A nanobody against a type 11 methyltransferase

The target is a type 11 methyltransferase from Pseudomonadota, possibly a single domain of the full protein. The site is built mostly from loops, with neighbouring helices and a little strand completing the surface.

Target sequence: MFSATLLGRHEAVYLYCPACDHLYVDAPTWLDEAYSEAIAAEDTDIAARNVFMALRIAAIGYFVLGDRGQGKYTDVAGGYGLLTRLLRDFGFDCYWSDPYAQNLFARGFESHPGQGPHLAVSAIEALEHTTQPLDFIRESLAAHPSDVFIFSTAVFPDNRPPRPEQWSYYAFDTGQHIAFFSRQGLERLARRLGMHYQVSGRLHLFSKRRLPNWRLWLAGHPLLIVPLALFAAWRLGSRRGRDQRMLRRRAEAPRAG

Starting binder, a 122-residue nanobody: EVQLVESGGGLVQPGGSLTLSCAASGFTFSSYEMAWYRQAPGKKRELVAGISGSGKTYYMDSVKGRFTISRDNAKNSVYLQMNSLRAEDTAVYYCARVLMYTPASGSVFGSWGQGTLVTVSS

Predicted complex (target, then binder):
Amino acid sequence: MFSATLLGRHEAVYLYCPACDHLYVDAPTWLDEAYSEAIAAEDTDIAARNVFMALRIAAIGYFVLGDRGQGKYTDVAGGYGLLTRLLRDFGFDCYWSDPYAQNLFARGFESHPGQGPHLAVSAIEALEHTTQPLDFIRESLAAHPSDVFIFSTAVFPDNRPPRPEQWSYYAFDTGQHIAFFSRQGLERLARRLGMHYQVSGRLHLFSKRRLPNWRLWLAGHPLLIVPLALFAAWRLGSRRGRDQRMLRRRAEAPRAG
Amino acid sequence: EVQLVESGGGLVQPGGSLTLSCAASGFTFSSYEMAWYRQAPGKKRELVAGISGSGKTYYMDSVKGRFTISRDNAKNSVYLQMNSLRAEDTAVYYCARVLMYTPASGSVFGSWGQGTLVTVSS
């Protein structure tokens, strides 16, 4: 498809699959450099990104998915766990899953076998890092059974791969993005999963049953996301205090042995 | 069900050689990037080498020139040839099927096996 220079020195070849409508990088040999501590420190957007994603998911969870305090969620590829912590602060029973990242903000709330069915599973800014998006989603839903998969990733502006100089989401200066999607490609992915594809603002949803489009539109509306999320948090009540007490009891229990 | 079974580990003297094998089943092997990771006691799991479905390879700097990764798509197997072994290469070695590279840690999100122990000791 095209070539580009990553991290100022690595030649990368971007390949296009017409059947999948998917642009990807084969054999990303620079990834140890791309995920260095120095490059991770340059991500100054991490806090704001997680706050806005928590607000969007809270609006969807309460208003679209009907959560009234009994829903369970897992954020897969959850990184440092900030999104999980924020959702729990809004009253959502959210767990963290990332087998390789350091859990900093959601310690004690790692997902576990036997949690039962989830109202939704989320994967925020994850698909652009996958080599096999279909299998990533299948395996996430197998590990955390759910009828709804909520995710974020940028899609092609004109439903076709932009030229290298026209789209900053290629992220040539970090080398971290290796997979890129169109809306049509996401639609095909949903069909292969046996799921419906719908959108709410910046979030994509795959669901086993169609969700009400008018609720998705309202929950994704720029003027309504914050009011709806704050209303949900008021109705559900923050888990911050309850979580702290639970963690204290857990810390004291090992000494009884 | 995805299964990855490592073998070929053992005790070897410094400067020696060892070949690790990984037998894969439960997925279309030729479509996936495969990697070897290792974990020494008390340390985090680290990438050693990887190989794409098309056969392109990459290595961590400390093993370049000593280790060679290869794959045989007909046998659904990936190999790690380890030469000029050193004491610091002592670890449990894991075969991995790569699904995603995580942004927070640079780790591989995917499947891996139970591991095979390599001890380099006089």
């Amino acid at each position: 498809m095209f070539s580009a220079t990553l991290l100022g020195r690595h030649e990368a070849v971007y390949l296009y699959c017409p059947a999948c409508d998917h642009l990807y990088v084969d054999a990303p040999t620079w990834l140890d450099e791309a995920y260095s501590e120095a490059i991770a420190a340059e991500d100054t957007d991490i806090a704001a990104r997680n706050v806005f994603m928590a607000l969007r998911i809270a609006a969807i969870g309460y208003f679209v998915l009907g959560d009234r305090g009994q829903g369970k969620y897992t954020d897969v590829a959850g990184g440092y766990g900030l999104l999980t912590r924020l959702l729990r602060d809004f009253g959502f029973d959210c767990y963290w899953s990332d087998p390789y990242a350091q859990n900093l903000f959601a310690r004690g709330f790692e997902s576990h076998p036997g949690q039962g069915p989830h109202l939704a599973v989320s994967a925020i800014e994850a698909l652009e890092h996958t080599t096999q998006p279909l299998d990533f989603i299948r395996e996430s839903l197998a590990a955390h059974p759910s009828d709804v998969f909520i995710f974020s990733t940028a899609v092609f502006p004109d439903n076709r791969p932009p030229r290298p100089e026209q789209w900053s989401y290629y992220a040539f200066d970090t080398g971290q993005h290796i997979a890129f999607f169109s809306r049509q490609g996401l639609e095909r992915l949903a069909r292969r999963l046996g799921m419906h594809y719908q959108v709410s603002g910046r979030l994509h949803l795959f669901s086993k049953r169609r969700l009400p489009n008018w609720r998705l539109w309202l929950a994704g509306h720029p003027l309504l996301i914050v009011p709806l999320a704050l209303f949900a948090a008021w109705r559900l009540g923050s888990r911050r205090g309850r979580d702290q007490r639970m963690l204290r009891r857990r810390a004291e229990a090992p000494r009884a042995g | 069900e995805v299964q990855l079974v490592e073998s070929g580990g053992g005790l070897v003297q410094p400067g020696g050689s060892l070949t690790l094998s990984c037998a894969a089943s439960g997925f279309t092997f030729s479509s996936y990037e495969m990697a070897w990771y290792r974990q020494a006691p008390g340390k985090k799991r680290e990438l050693v080498a990887g190989i794409s479905g098309s056969g392109k390879t990459y290595y961590m700097d400390s093993v370049k020139g000593r280790f060679t990764i290869s794959r045989d798509n007909a046998k659904n197997s990936v190999y790690l040839q380890m030469n000029s072994l050193r004491a610091e290469d002592t670890a449990v070695y894991y075969c991995a099927r790569v699904l995603m590279y995580t942004p927070a840690s640079g780790s591989v999100f995917g499947s891996w096996g139970q591991g095979t122990l390599v001890t380099v000791s006089s």

Numbering is sequential along each chain and follows no antibody scheme. All the structures and binding outcomes here are computed, and none has been measured.

In the starting model, the binder's CDR3 makes most of the contacts. Its backbone hydrogen-bonds to target His129 and Thr131, its Arg97 forms a salt bridge with target Glu139, and its far end gathers around target Tyr100. CDR1 meets target Gln132 and Asp135, while CDR2 rests against target Ala27 and Thr29.

1. Introducing Thr102 to Asp into the binder's CDR3 increases its predicted affinity for the target. The threonine only grazes target Tyr35 and Asp98, and the aspartate sits near Asp98, a pairing of like charges that does not explain the gain. Elsewhere, binder Leu99 acquires a main-chain hydrogen bond with target Gln132, while binder Ala104 loses its packing against target Tyr80. The benefit may therefore come from how the loop settles. This mutant becomes the baseline.

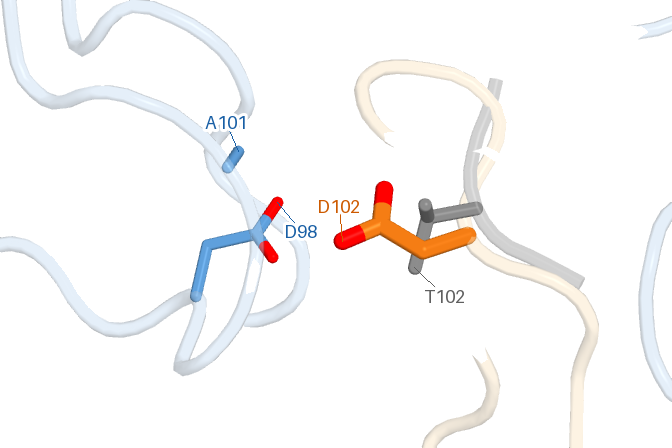
Binder Thr102 to Asp, with the old side chain in gray, the new one in orange, and target Asp98 and Ala101 in blue. Each close-up shows one of several predicted models, with close polar atoms joined by dashes; the text counts only contacts that most of the models share.

2. Computationally, the binder carrying Lys56 to Leu binds unfavorably compared with the baseline. The CDR2 lysine lies against target Ala27, but the mutant cannot be placed reliably, so there are no new contacts to compare. Lysine can offer its methylenes to a small nonpolar residue while keeping its charge in water, which a branched leucine may be unable to imitate. Lys56 stays.

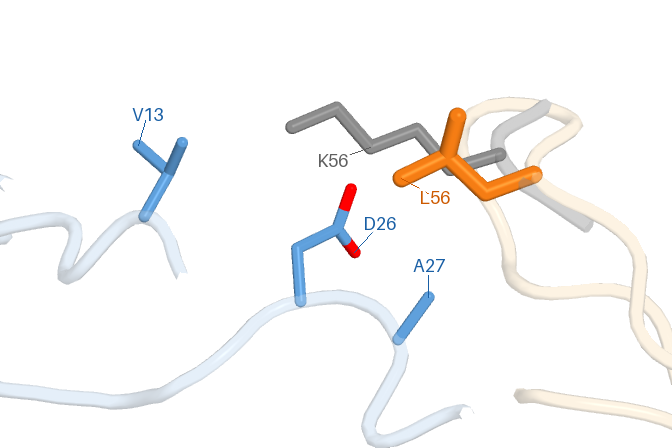
Binder Lys56 to Leu, shown with target Val13, Asp26 and Ala27.

3. The sequence containing Pro103 to Asn is predicted to bind the target more loosely. Either residue at this CDR3 position touches target His129. In the mutant, binder Ala104 regains its contact with target Tyr80, but binder Tyr101 loses one with target Thr131. Proline restricts the backbone, and the more flexible asparagine probably holds its neighbours in place less well. The baseline keeps its proline.

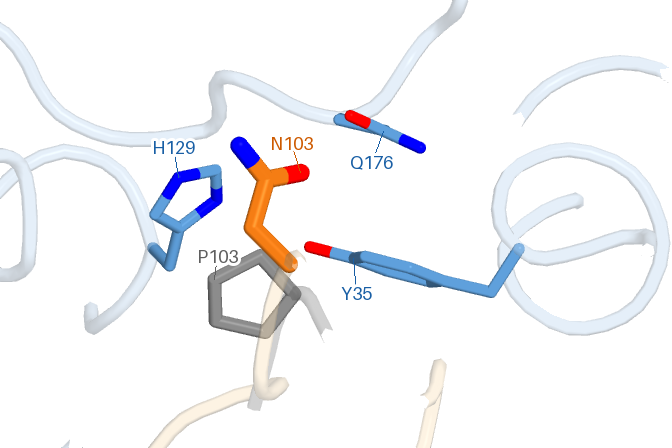
Binder Pro103 to Asn, shown with target Tyr35, His129 and Gln176.

4. Introducing Gly53 to Lys into CDR2 raises the modelled affinity. The glycine has no consistent contact with the target, whereas the lysine just reaches target Tyr24 and Asp26. A positive charge near that aspartate is a plausible advantage, although no salt bridge appears. Binder Pro103 also settles against target Tyr35, and binder Tyr58 gives up a contact with target Ala27. Lys53 is carried forward with Asp102.

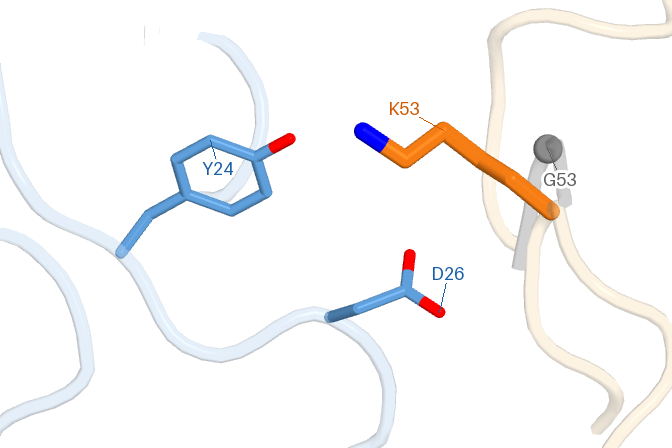
Binder Gly53 to Lys, shown with target Tyr24 and Asp26.

5. In the calculations, the binder carrying Leu99 to Phe compares very unfavorably with the baseline. This CDR3 leucine hydrogen-bonds through its backbone to target Thr131 and Gln132, and lies along target Gln132, Asp135 and Glu139. The mutant yields no trustworthy complex. A likely reading is that the larger, rigid ring cannot fit while the backbone stays close enough to make those bonds. Leu99 is retained.

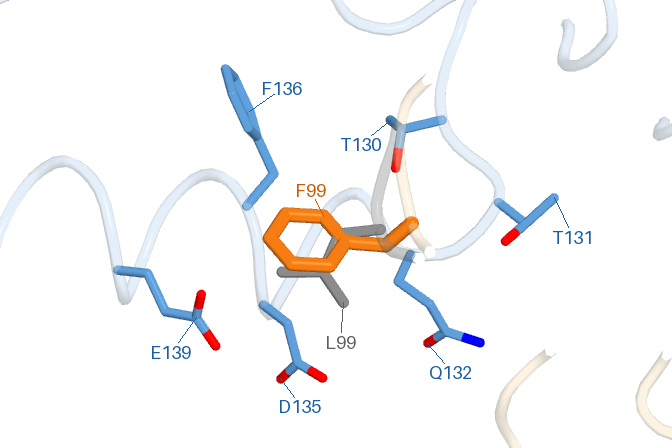
Binder Leu99 to Phe, shown with target Thr130, Thr131, Gln132, Asp135, Phe136 and Glu139.

6. The sequence containing Tyr101 to Ala is expected to bind far more loosely. In the baseline, this CDR3 tyrosine nestles among target Pro28, Leu31, Tyr35, Thr131 and Ile178, with a main-chain hydrogen bond to target His129. With alanine, the model finds no convincing binding mode. Alanine could in principle make the same backbone bond, so the loss probably reflects removing the ring from this largely hydrophobic pocket. The substitution is dropped.

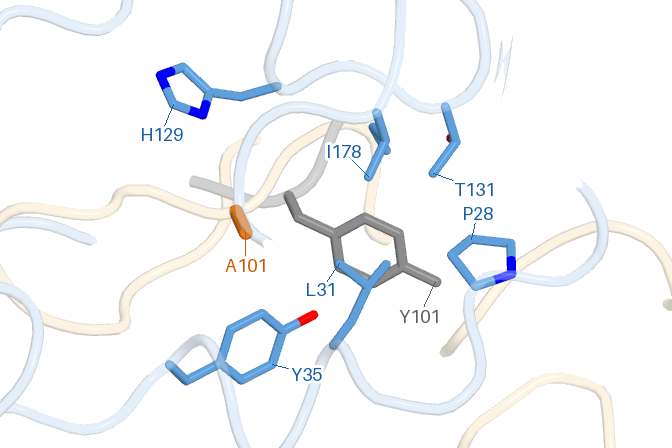
Binder Tyr101 to Ala, shown with target Pro28, Leu31, Tyr35, His129, Thr131 and Ile178.

7. Introducing Tyr58 to Gly increases the binder's computed affinity. The CDR2 tyrosine leans on target Thr29, which the glycine scarcely reaches. Meanwhile, Arg45 in the binder's framework comes into contact with target Tyr100. Removing the ring may let the nanobody sit at a better angle, which suggests that a side chain can touch the target without helping overall. Gly58 joins the baseline.

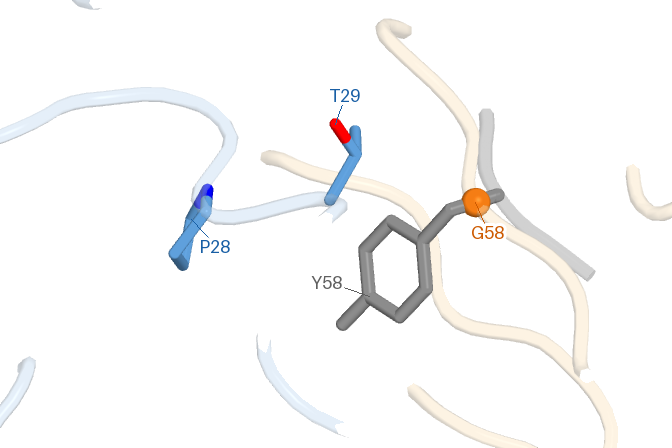
Binder Tyr58 to Gly, shown with target Pro28 and Thr29.

8. Computationally, the binder carrying Ser107 to Val binds much less favorably than the baseline. The CDR3 serine fits against target Tyr100, while the valine, though larger, only brushes it. No other contact changes, so the contacts alone hardly account for the size of the loss. Perhaps a beta-branched, nonpolar residue is poorly suited to the shape of the loop here. Ser107 stays.

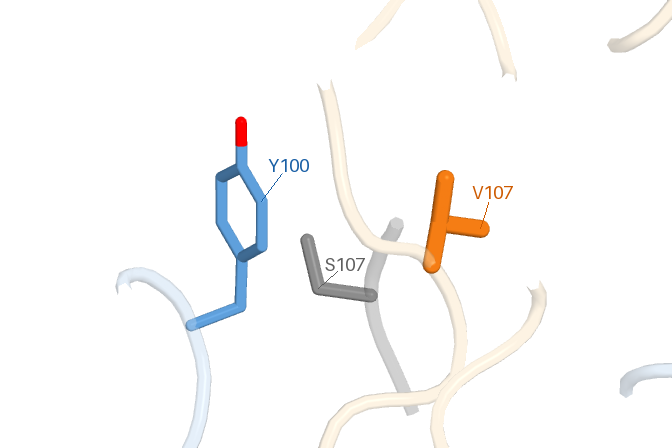
Binder Ser107 to Val, shown with target Tyr100.

9. The binder sequence containing Met100 to Ala is predicted to bind the target more tightly. The methionine extends from CDR3 to target Ala77, Ala126, His129, Thr130 and Phe136, and the alanine keeps only Thr130 and Phe136. No new contact appears to explain the improvement. The methionine may fit only at some cost in crowding or side-chain freedom, a cost that a methyl group would avoid. Ala100 is carried forward.

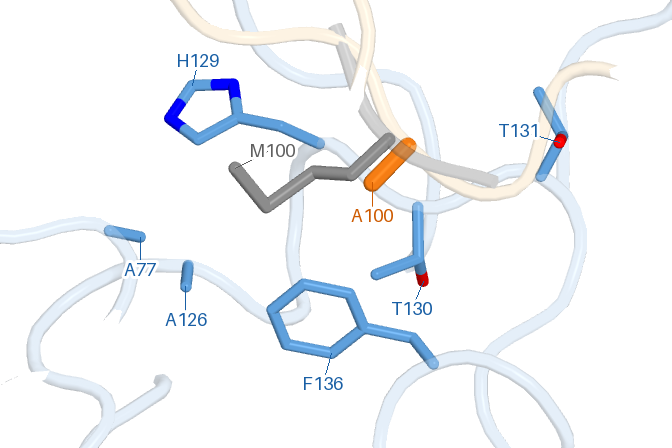
Binder Met100 to Ala, shown with target Ala77, Ala126, His129, Thr130, Thr131 and Phe136.

10. Introducing Phe109 to Trp into CDR3 lowers the predicted affinity. The phenylalanine sits among target Ala77, Asp98, Pro99 and Phe136. The tryptophan leaves Asp98 and adds target Val76 and Tyr100. Binder Ser105 trades its contact with target Ala101 for a hydrogen bond to the backbone of target Tyr100, and binder Tyr32 and Ala104 lose their packing against target Asp135 and Gly79, respectively. The bigger ring seems to find room at the expense of the surrounding interface, and Phe109 is kept.

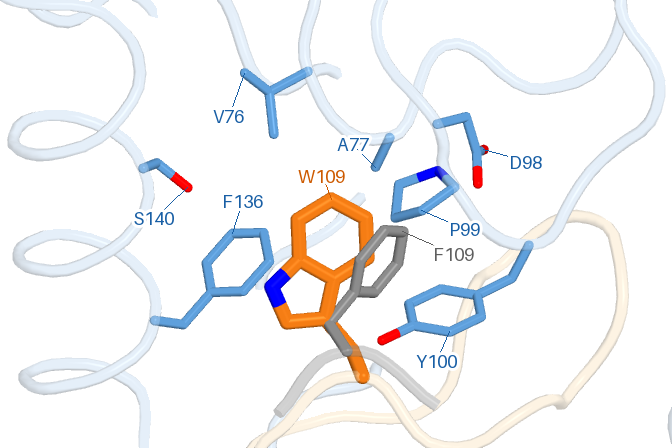
Binder Phe109 to Trp, shown with target Val76, Ala77, Asp98, Pro99, Tyr100, Phe136 and Ser140.

11. As modelled, the binder carrying Thr57 to Asn binds comparably to the baseline. Both residues make only glancing contact from CDR2 with target Thr29. Binder Leu47, in the framework, picks up a contact with target Asp32 without any evident benefit. This fits an exchange of small polar residues at the rim of the interface. The baseline keeps Thr57.

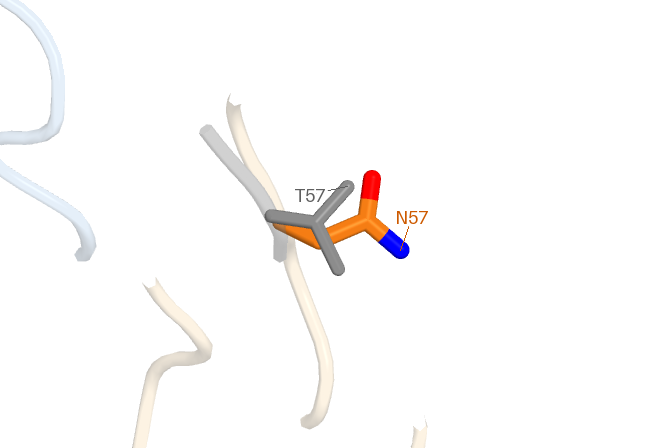
Binder Thr57 to Asn, with no target residue near enough to be drawn.

12. The sequence containing Glu33 to Tyr is computed to bind far more loosely. The CDR1 glutamate lightly touches target Pro28 and Thr131, while the tyrosine presses against target Ala27 and Pro28. Binder Phe109 gains a contact with target Tyr100, but binder Tyr101 parts from target Thr131 and binder Pro103 from target Tyr35. The added ring may act as a wedge that unseats the middle of CDR3. Glu33 remains.

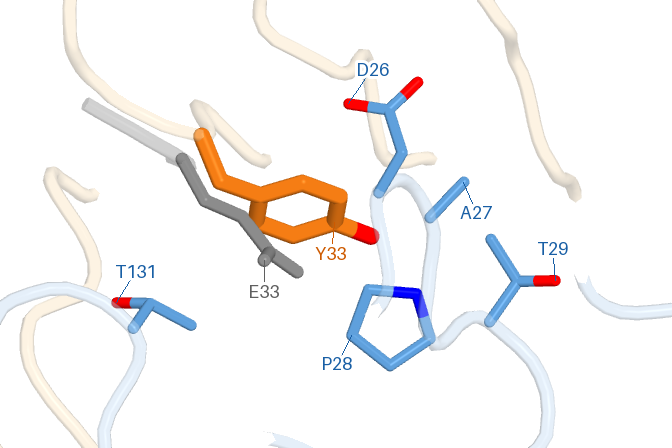
Binder Glu33 to Tyr, shown with target Asp26, Ala27, Pro28, Thr29 and Thr131.

13. Introducing Tyr32 to Arg into CDR1 sharply decreases the predicted affinity. The tyrosine lies across target Gln132 and Asp135 and hydrogen-bonds to the latter. Arginine might seem a natural partner for that aspartate, but the mutant has no dependable placement on the target. Presumably this spot suits a flat ring with a well-positioned hydroxyl, and opposite charge alone cannot replace it. Tyr32 is retained.

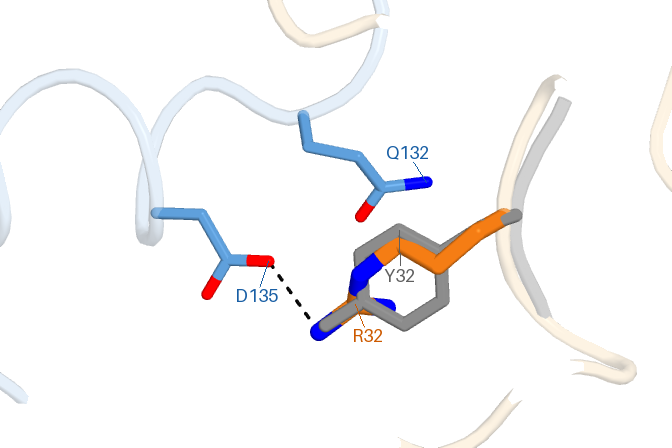
Binder Tyr32 to Arg, shown with target Gln132 and Asp135.

14. Computationally, the binder carrying Ala100 to Ile binds much less favorably than the baseline. Isoleucine keeps the alanine's contacts with target Thr130 and Phe136 and adds target Ala126 and His129. Binder Ala104 also engages target Tyr80, and the backbone of binder Leu99 finds target Thr130. However, binder Val98 and Leu99 lose backbone hydrogen bonds to target Thr131, and binder Tyr32 no longer lies snugly against target Asp135. Taken with the methionine result, this suggests that bulk is costly here, and that branching near the main chain disturbs its pairing with the target. Ala100 stays.

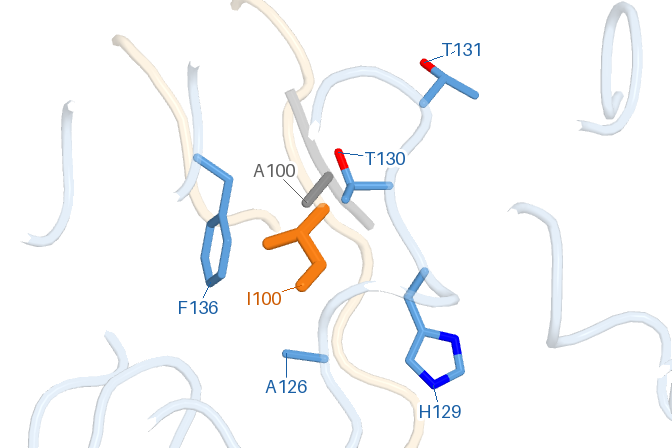
Binder Ala100 to Ile, shown with target Ala126, His129, Thr130, Thr131 and Phe136.

15. The sequence containing Thr57 to Ser is predicted to bind about as tightly as the baseline. Serine, like threonine, just skims target Thr29, and no other contact changes. As with asparagine, the exact shape of a small polar residue seems to matter little here. The baseline is unchanged.

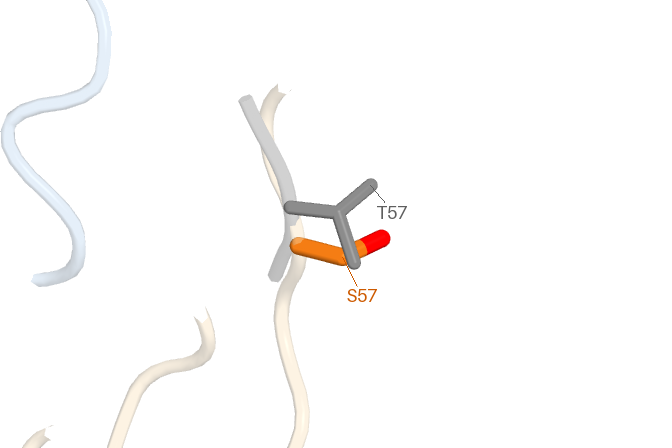
Binder Thr57 to Ser, with no target residue close enough to show.

The best design carries Gly53 to Lys, Tyr58 to Gly, Met100 to Ala and Thr102 to Asp. It is predicted to bind far better than the starting nanobody, and its interface is modelled with confidence.

Final sequence: EVQLVESGGGLVQPGGSLTLSCAASGFTFSSYEMAWYRQAPGKKRELVAGISKSGKTGYMDSVKGRFTISRDNAKNSVYLQMNSLRAEDTAVYYCARVLAYDPASGSVFGSWGQGTLVTVSS

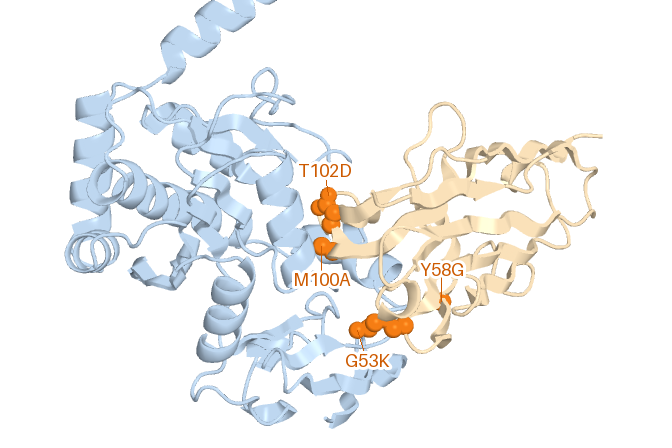
The whole final complex, with the target in pale blue, the binder in pale orange, and the side chains that differ from the start as orange spheres.

For this target, the predictions favor a binder whose CDR3 backbone, from Val98 to Tyr101, lies close enough to hydrogen-bond with target His129, Thr131 and Gln132. Along that stretch of the binder they prefer leucine at 99, a small alanine at 100, and a tyrosine at 101 to fill the pocket lined by target Leu31, Tyr35 and Ile178. Further on, they favor aspartate over threonine at 102, a rigid proline at 103, a small serine at 107 and phenylalanine at 109. In CDR1, they favor tyrosine at 32, facing target Asp135. Binder Arg97 pairs with target Glu139, and binder Arg45 and Trp112 hydrogen-bond to target Tyr100, though no mutant tests these residues.

In CDR2, the predictions favor lysines at 53 and 56, near target Asp26 and Ala27, and glycine over tyrosine at 58, while 57 accepts each small polar residue tried. The main thing they warn against is added bulk or branching at binder positions 33, 99, 100, 107 and 109, even where it brings new contacts, along with giving up the tyrosines at 32 and 101.